Edits to a nanobody against a DUF982 domain protein

An aspartate in a loop near the target's C-terminus was the most distinctive residue of the site, offering both a charged side chain and an accessible backbone. The target was a DUF982 domain-containing protein from the Rhizobium/Agrobacterium group, and the binder was a nanobody. All structures and effects described here were predicted by a structural model and, though likely, remain unverified by experiment.

Target sequence: MTEIIRINLRTRWEDPVRVIAADERIDTIVGPGDALAFLVTRWRGLKGPSYKIARKSCQDALRGHVGTALSRAHFITACLDADILE

Starting nanobody: QVQLVESGGGLVQAGGSLRLSCAASGRTFDIRAVGWFRQAPGKERESVAAITLINGVTHYADSVKGRFTISRDNSKNTVYLQMNSLKPEDTAVYYCAARDRPGGLGPESFEYWGQGTQVTVSS

Backbone model:
Amino acid sequence: MTEIIRINLRTRWEDPVRVIAADERIDTIVGPGDALAFLVTRWRGLKGPSYKIARKSCQDALRGHVGTALSRAHFITACLDADILE
Amino acid sequence: QVQLVESGGGLVQAGGSLRLSCAASGRTFDIRAVGWFRQAPGKERESVAAITLINGVTHYADSVKGRFTISRDNSKNTVYLQMNSLKPEDTAVYYCAARDRPGGLGPESFEYWGQGTQVTVSS
Repeated sequence: MTEIIRINLRTRWEDPVRVIAADERIDTIVGPGDALAFLVTRWRGLKGPSYKIARKSCQDALRGHVGTALSRAHFITACLDADILE
Repeated sequence: QVQLVESGGGLVQAGGSLRLSCAASGRTFDIRAVGWFRQAPGKERESVAAITLINGVTHYADSVKGRFTISRDNSKNTVYLQMNSLKPEDTAVYYCAARDRPGGLGPESFEYWGQGTQVTVSS
């Protein structure tokens, strides 16, 4: 029997991640759906290995394939590598 | 506050190699990221490679992966772009850019720009 973790687009991480966009705006990213939207629409510049891992991890979290805490850790790593963490 | 000077551009045959240098002067201790960008005639400026200095992570455009390498030397005021297996499509003015604040690796995030160096790859 397979257990499926149900995640909607509004699922939240326990702690948000604050990022600094190119226009110096601070965005507060509250969950894997929010993170995926940022990665797709707000990410500027090169997309390294950690970006690709974070994008897949957030997609997988929304489909219930992985836990939401892992998607947060992967998103933080991508942001750190691109030097956009607050 | 920071001046950037590119060098090493020129004319090279397809398949050849060039090494670009980006020498920084001024308040270089505050630099957080350095990037290489290029602009071909009639095209928008595009990101080529970047290095974030806090953790030394390098980033590359898919079109140059495996052919180009960004690095910095031990003196820490010069960043290089080694360009191997050059193609005519690599022909462009190459710019070095730096930033001293967080903000990602797109060209809009970079405050300091060199004047550019021409790279021309003949077929």

Residues were numbered sequentially along each chain, without an antibody numbering scheme. The aspartate, target Asp83, initially formed salt bridges with binder Arg32 in CDR1 and Arg99 in CDR3, and a backbone hydrogen bond with Gly103. CDR2 lay against target Asp81 and Leu46, while CDR3 also reached target Ile20, Glu24, Arg44 and Ala82. Each variant was made from, and compared with, the best design so far, termed the incumbent.

The first variant, R32F with L105E, was expected to reduce affinity sharply. No reliable pose emerged. Phenylalanine could not retain the salt bridge from binder Arg32 to target Asp83, and glutamate put a charge where CDR3 Leu105 had rested on target Ala82. Either edit could have been responsible.

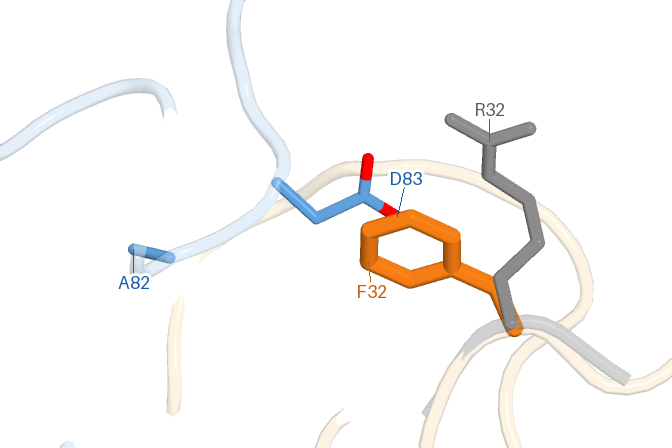
R32F, overlaid on the earlier pose near target Ala82 and Asp83, with the old side chain gray, the new one orange and target residues blue. Dashes in these pictures mark polar contacts in a single prediction; the description keeps to bonds found in a majority of the models.

T52S with G103S also brought a large expected reduction in affinity, and the binder could not be placed with confidence. Thr52 in CDR2 had hydrogen-bonded to the backbone of target Asp81 and touched Ala82. Serine kept its hydroxyl, so the greater disturbance may have been at binder Gly103, where a side chain could crowd the backbone pairing with target Asp83.

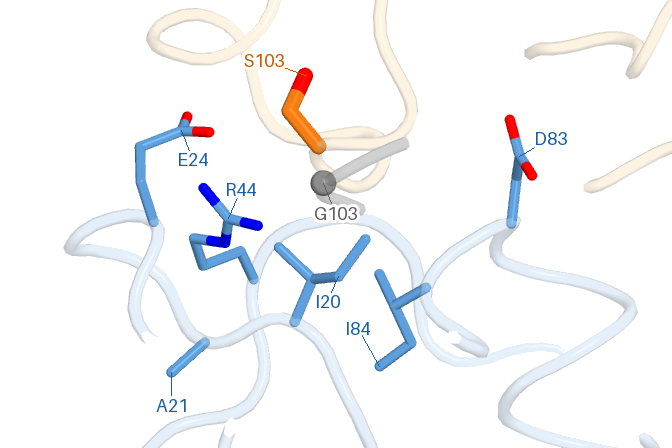
G103S among target Ile20, Arg44, Asp83 and Ile84.

P102K and S109R, both in CDR3, were expected to enhance affinity, and the variant became the incumbent. Lysine preserved the proline's contact with target Ile20, added one with Asp83 and hydrogen-bonded to the backbone of Leu85. Arginine lay against target Ala22 and bonded to its backbone, which serine had only grazed. Long, basic side chains plausibly suited this acidic region, although binder Arg99 lost contacts with target Ala82 and Asp83, and binder Glu108 left Ala22.

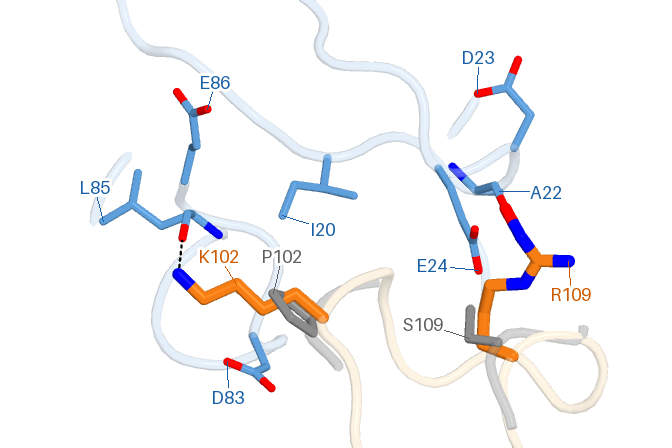
P102K and S109R with target Ile20, Ala22, Glu24, Asp83 and Leu85.

An expected gain in affinity followed H59I with P107E, and both edits were carried forward. In CDR2, isoleucine kept the histidine's contact with target Leu46 but gave up those with Asp81, and binder Thr52 lost its hydrogen bond to Asp81 too. CDR3 position 107 made no lasting contact with either side chain. An aliphatic partner may have suited target Leu46, but the contacts alone did not explain the gain.

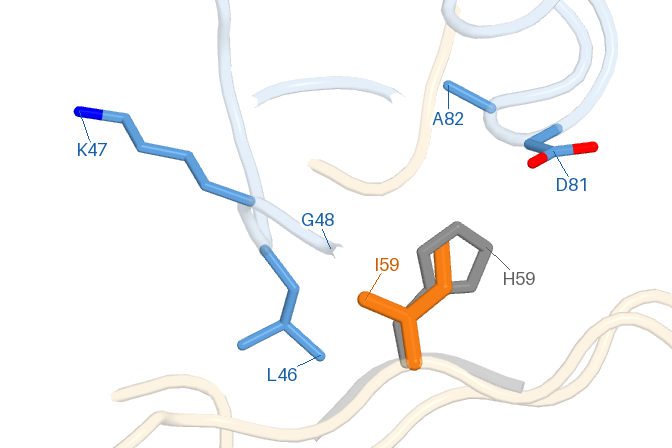
H59I beside target Leu46, Gly48 and Asp81.

The combination of I59H and L105I was expected to reduce affinity. Binder His59 and Thr52 regained their hydrogen bonds to the backbone of target Asp81. However, Ile105 touched target Leu46 in place of Ala82, and binder Lys102 lost contact with Asp83. The restored bonds were apparently insufficient to offset the other changes.

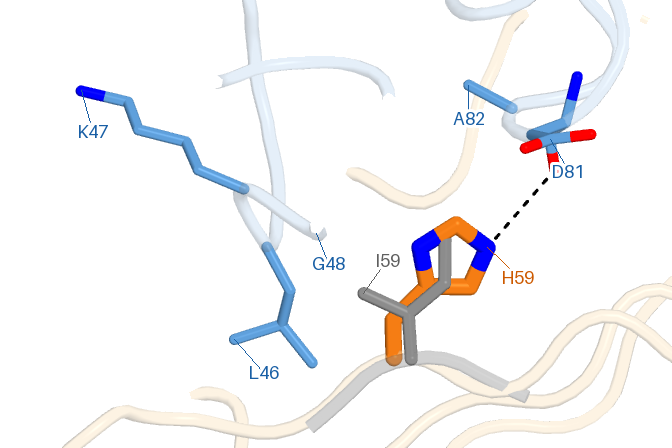
I59H beside target Leu46, Asp81 and Ala82.

For R99Y with L105A, the expected loss of affinity was large, and no dependable pose remained. Binder Arg99 had no stable target contact in this incumbent, though its charge may still have complemented the acidic surface. Alanine removed most of the side chain that had covered target Ala82, a more direct possible cause.

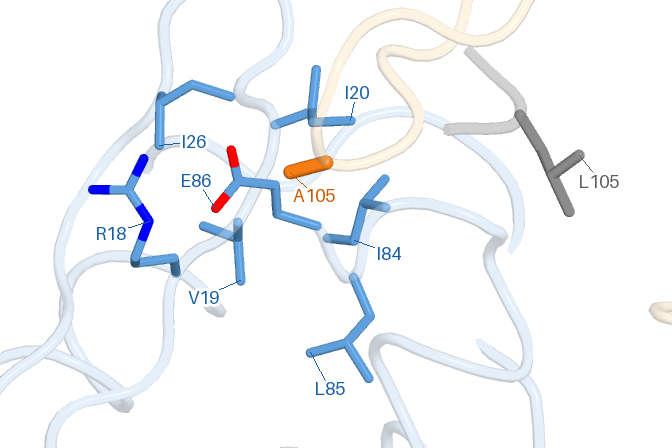
L105A, overlaid on the earlier pose, with target Ile20, Ile84 and Leu85.

R99L with G103L was likewise expected to reduce affinity greatly. The complex could not be modelled reliably. Besides removing the charge of binder Arg99, the edits placed a branched side chain where glycine had brought the CDR3 backbone against target Asp83, probably leaving too little room.

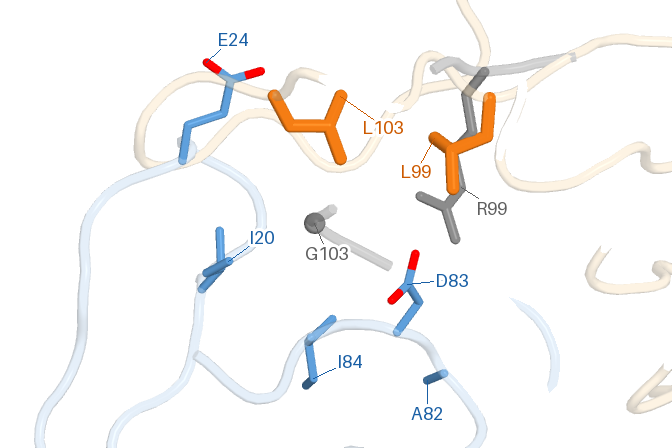
G103L and R99L, overlaid on the earlier pose near target Ile20, Ala82 and Asp83.

Pairing G103L with R109L gave another steep fall in expected affinity, with no trustworthy pose. Leucine could reproduce neither the hydrogen bond from binder Arg109 to the backbone of target Ala22 nor its salt bridge with Glu24. Since Arg99 was intact here, suspicion fell increasingly on the loss of binder Gly103.

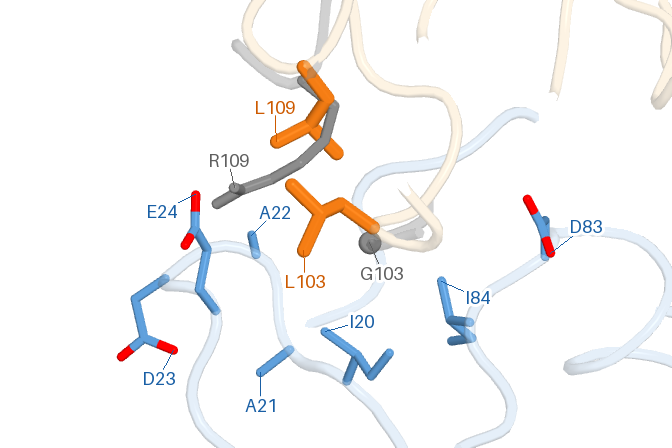
G103L and R109L with target Ala22, Glu24 and Asp83.

The variant carrying R101L and G103Q was expected to have much lower affinity. Its placement was uncertain. Leucine removed the salt bridge between CDR3 Arg101 and target Glu24, while polar glutamine fared no better than leucine at binder position 103, consistent with a limit on size or backbone shape.

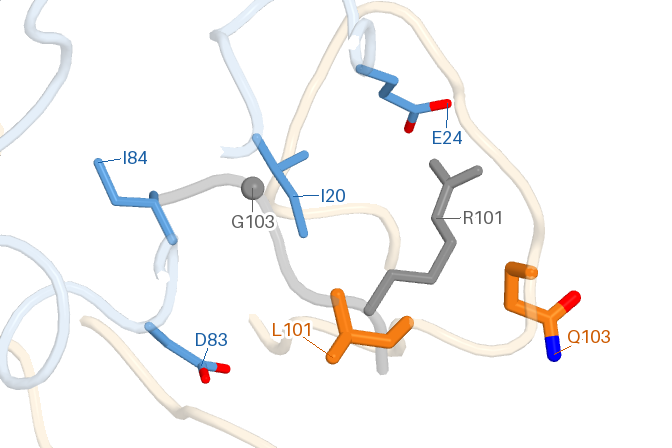
G103Q and R101L, overlaid on the earlier pose near target Ile20, Glu24 and Asp83.

Together, G103S and G104I were expected to reduce affinity severely, and they yielded no convincing pose. Binder Gly104 had only brushed target Ala82, Asp83 and Ile84. Replacing consecutive glycines probably restricted the turn that presented the CDR3 backbone to target Asp83.

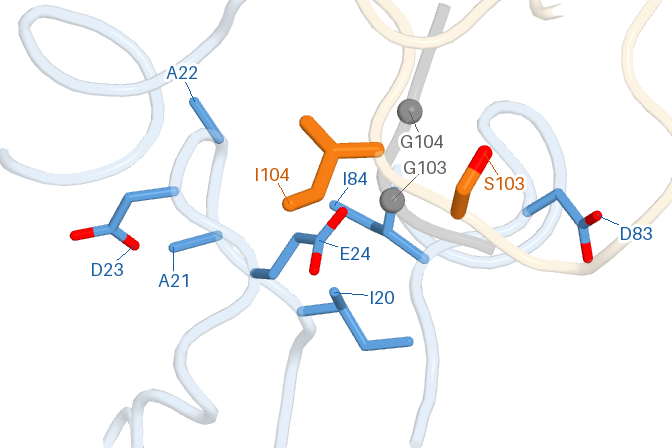
G104I and G103S with target Ile20, Ala22, Asp83 and Ile84.

A large reduction in affinity was also expected from G103S with E108G. Again the binder found no secure position. Glycine removed the packing and salt bridge between CDR3 Glu108 and target Arg44, but their importance could not be judged, because Ser103 had accompanied the same result with other partners.

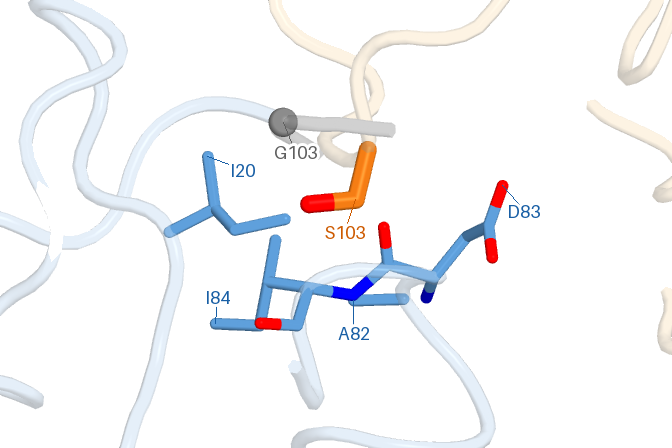
G103S, overlaid on the earlier pose near target Ile20, Ala82 and Asp83.

T52L with L105W was expected to enhance affinity and supplied the next incumbent. Binder Leu52 rested on target Asp83, whereas threonine had been left scarcely touching Asp81. The broad ring of Trp105 covered target Gly45 and Leu46 as well as Ala82, plausibly burying more nonpolar surface. Binder Gly104 gained a backbone hydrogen bond with target Ala82 and Arg99 returned to Asp83, although Arg109 lost its bond to Ala22.

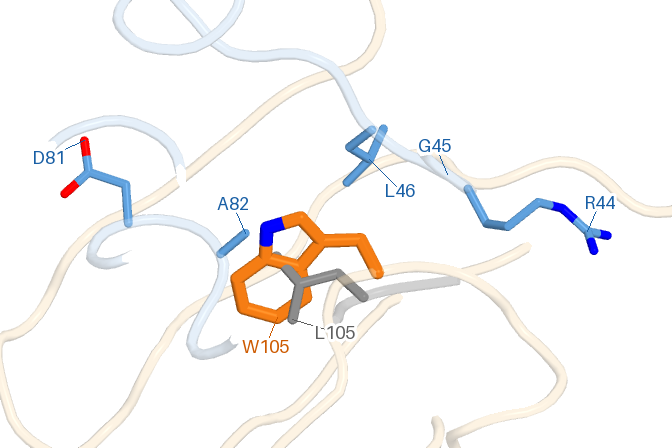
L105W with target Gly45, Leu46 and Ala82.

Affinity was expected to decline with R99A and G106V. Alanine lost the packing and salt bridge of binder Arg99 with target Asp83. CDR3 Val106 touched target Arg44 but lacked glycine's backbone hydrogen bond to it. The bond from binder Gly104 to target Ala82 and the contact of Trp105 with Gly45 also disappeared, suggesting a displaced loop for which new contacts with target Asp81 and Asp83 did not compensate.

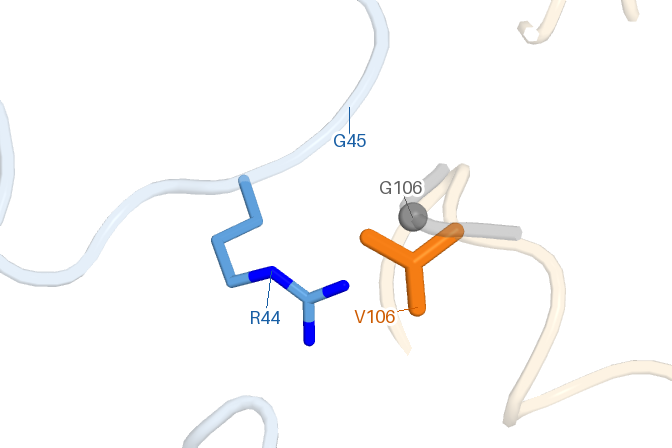
G106V beside target Arg44 and Gly45.

L52N with G104H was expected to reduce affinity. Binder Asn52 exchanged leucine's contact with target Asp83 for hydrogen bonds to the backbones of Leu80 and Asp81. His104 bonded to the backbones of target Ile20 and Arg44 and lay among Ala21, Ala22, Phe38, Trp43 and Ile84. Yet glycine's backbone bond to target Ala82 was gone, as was the packing of binder Arg99 on Asp83, so the added contacts may have come at the cost of loop fit.

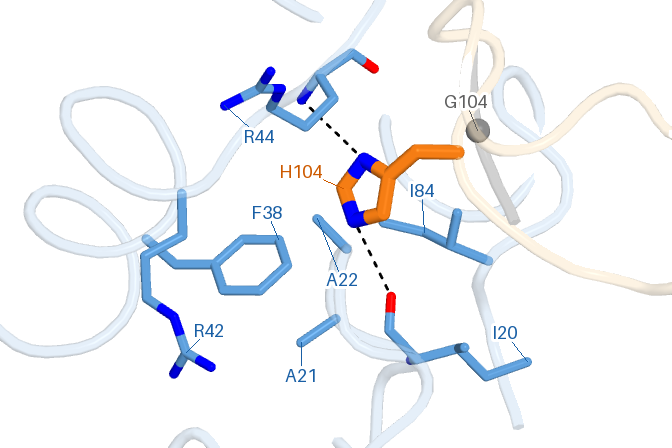
G104H among target Ile20, Ala21, Ala22, Phe38, Arg44 and Ile84.

Introducing W105R and E108R was expected to reduce affinity drastically. No credible pose was obtained. The first edit replaced the aromatic cover over target Gly45, Leu46 and Ala82 with a charged group, and the second turned the salt bridge with target Arg44 into a likely repulsion.

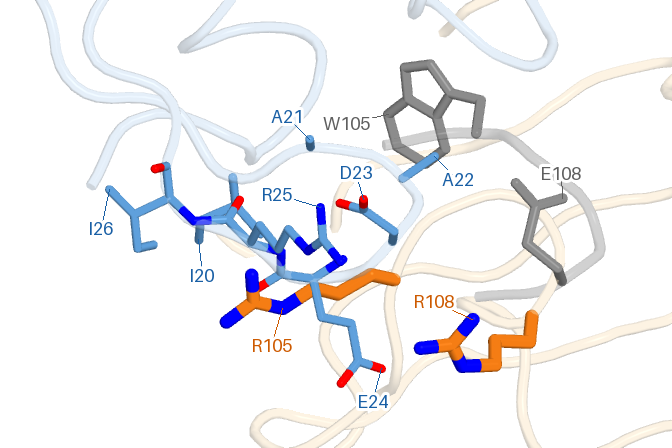
W105R and E108R, overlaid on the earlier pose, with target Ile20, Ala22 and Glu24.

K102R with G104A produced a large drop in expected affinity. Binder Arg102 kept the lysine's contacts and added a salt bridge and a hydrogen bond with target Asp83. Ala104, however, pressed on target Arg44 and lost the backbone bond to Ala82. Binder Gly106 also lost its bond to target Arg44, Trp105 left Gly45, and Arg99 no longer packed on Asp83. Even a methyl group at position 104 appeared sufficient to unsettle the loop, though it was not tested alone.

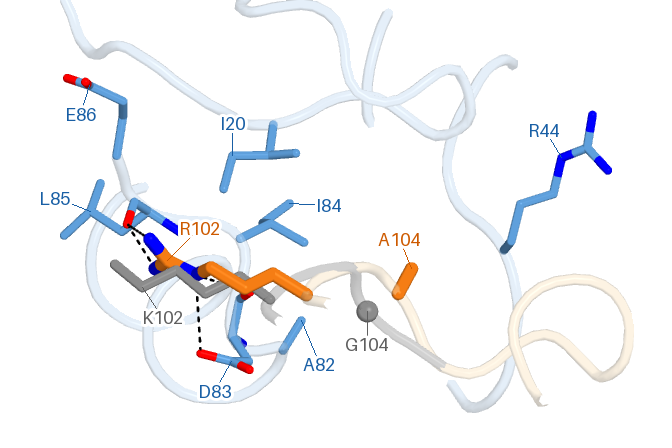
K102R and G104A with target Ile20, Arg44, Ala82, Asp83 and Leu85.

Much weaker affinity was expected for G104K with R109T, which left the pose unresolved. Lysine added bulk where binder Gly104 had paired with the backbone of target Ala82. Threonine, short and uncharged, was unlikely to replace Arg109, which in this incumbent bonded to the backbone of target Ala21 and formed a salt bridge with Glu24.

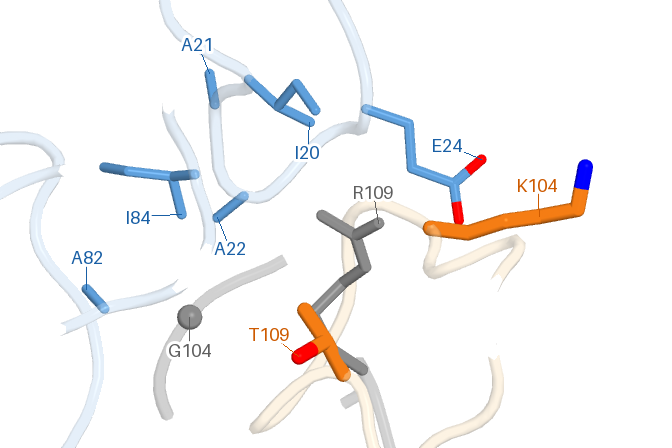
R109T and G104K, overlaid on the earlier pose near target Ala21, Glu24 and Ala82.

I59R and G103Y were expected to reduce affinity markedly. The model gave no reliable complex. Arginine brought charge to the hydrophobic contact with target Leu46, while tyrosine placed a ring at the close backbone approach to target Asp83. Given the earlier variants at binder position 103, the latter may have sufficed.

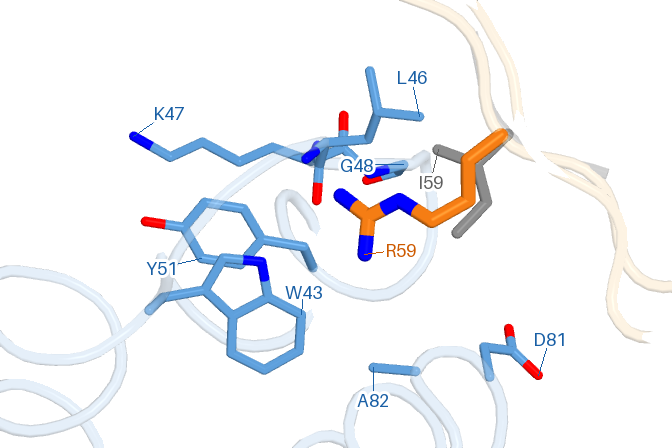
I59R, overlaid on the earlier pose near target Leu46, Gly48 and Asp81.

L52N with R101D was expected to enhance affinity, and the variant replaced the incumbent. Binder Asn52 again traded packing on target Asp83 for hydrogen bonds to the backbones of Leu80 and Asp81, and CDR2 Asn55 gained a bond to Asp81. Binder position 101 only skirted target Asp83 before and after, so the contacts did not explain any contribution from its charge reversal. The contrast with the earlier Asn52 variant suggested that G104H had been costly, that R101D helped, or both.

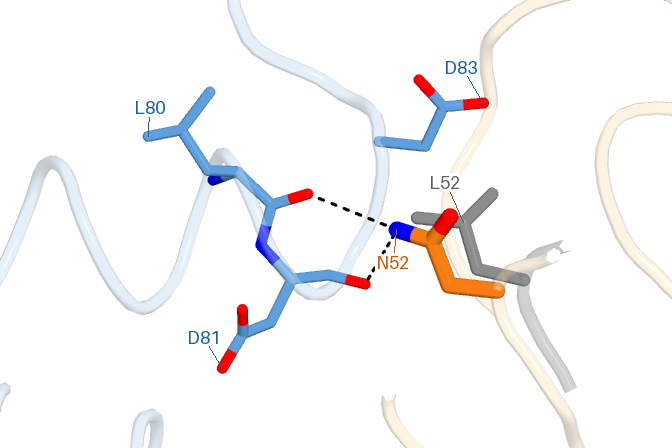
L52N with target Leu80, Asp81 and Asp83.

This design was the best overall, with a confidently modelled interface and an expected affinity far above that of the start. It carried T52N, H59I, R101D, P102K, L105W, P107E and S109R.

Final nanobody: QVQLVESGGGLVQAGGSLRLSCAASGRTFDIRAVGWFRQAPGKERESVAAINLINGVTIYADSVKGRFTISRDNSKNTVYLQMNSLKPEDTAVYYCAARDDKGGWGEERFEYWGQGTQVTVSS

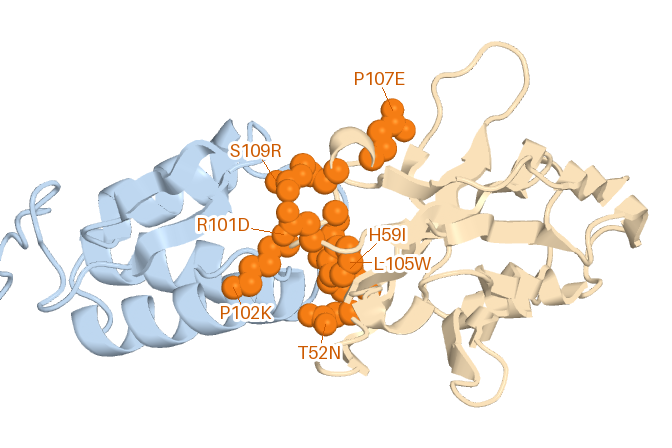
The final complex, with the target pale blue, the binder pale orange and side chains that differ from the start as orange spheres.

The predictions favored a binder whose CDR3 backbone lay directly against the target, with Gly103, Gly104 and Gly106 bonding to the backbones of target Asp83, Ala82 and Arg44, respectively. Around this core they favored basic side chains at binder positions 32, 99 and 102 near target Asp83, arginine at 109 for target Glu24, and glutamate at 108 for target Arg44. The nonpolar patch around target Leu46 was best served by tryptophan at binder position 105 and isoleucine at 59, while asparagines at 52 and 55 supplied hydrogen bonds around target Leu80 and Asp81.

Because edits came in pairs, these individual preferences remained inferences. The predictions argued most consistently against replacing the three CDR3 glycines, even where a side chain added contacts. They also disfavored a small or charged residue at binder position 105, and the removal of the charges at 99, 108 and 109.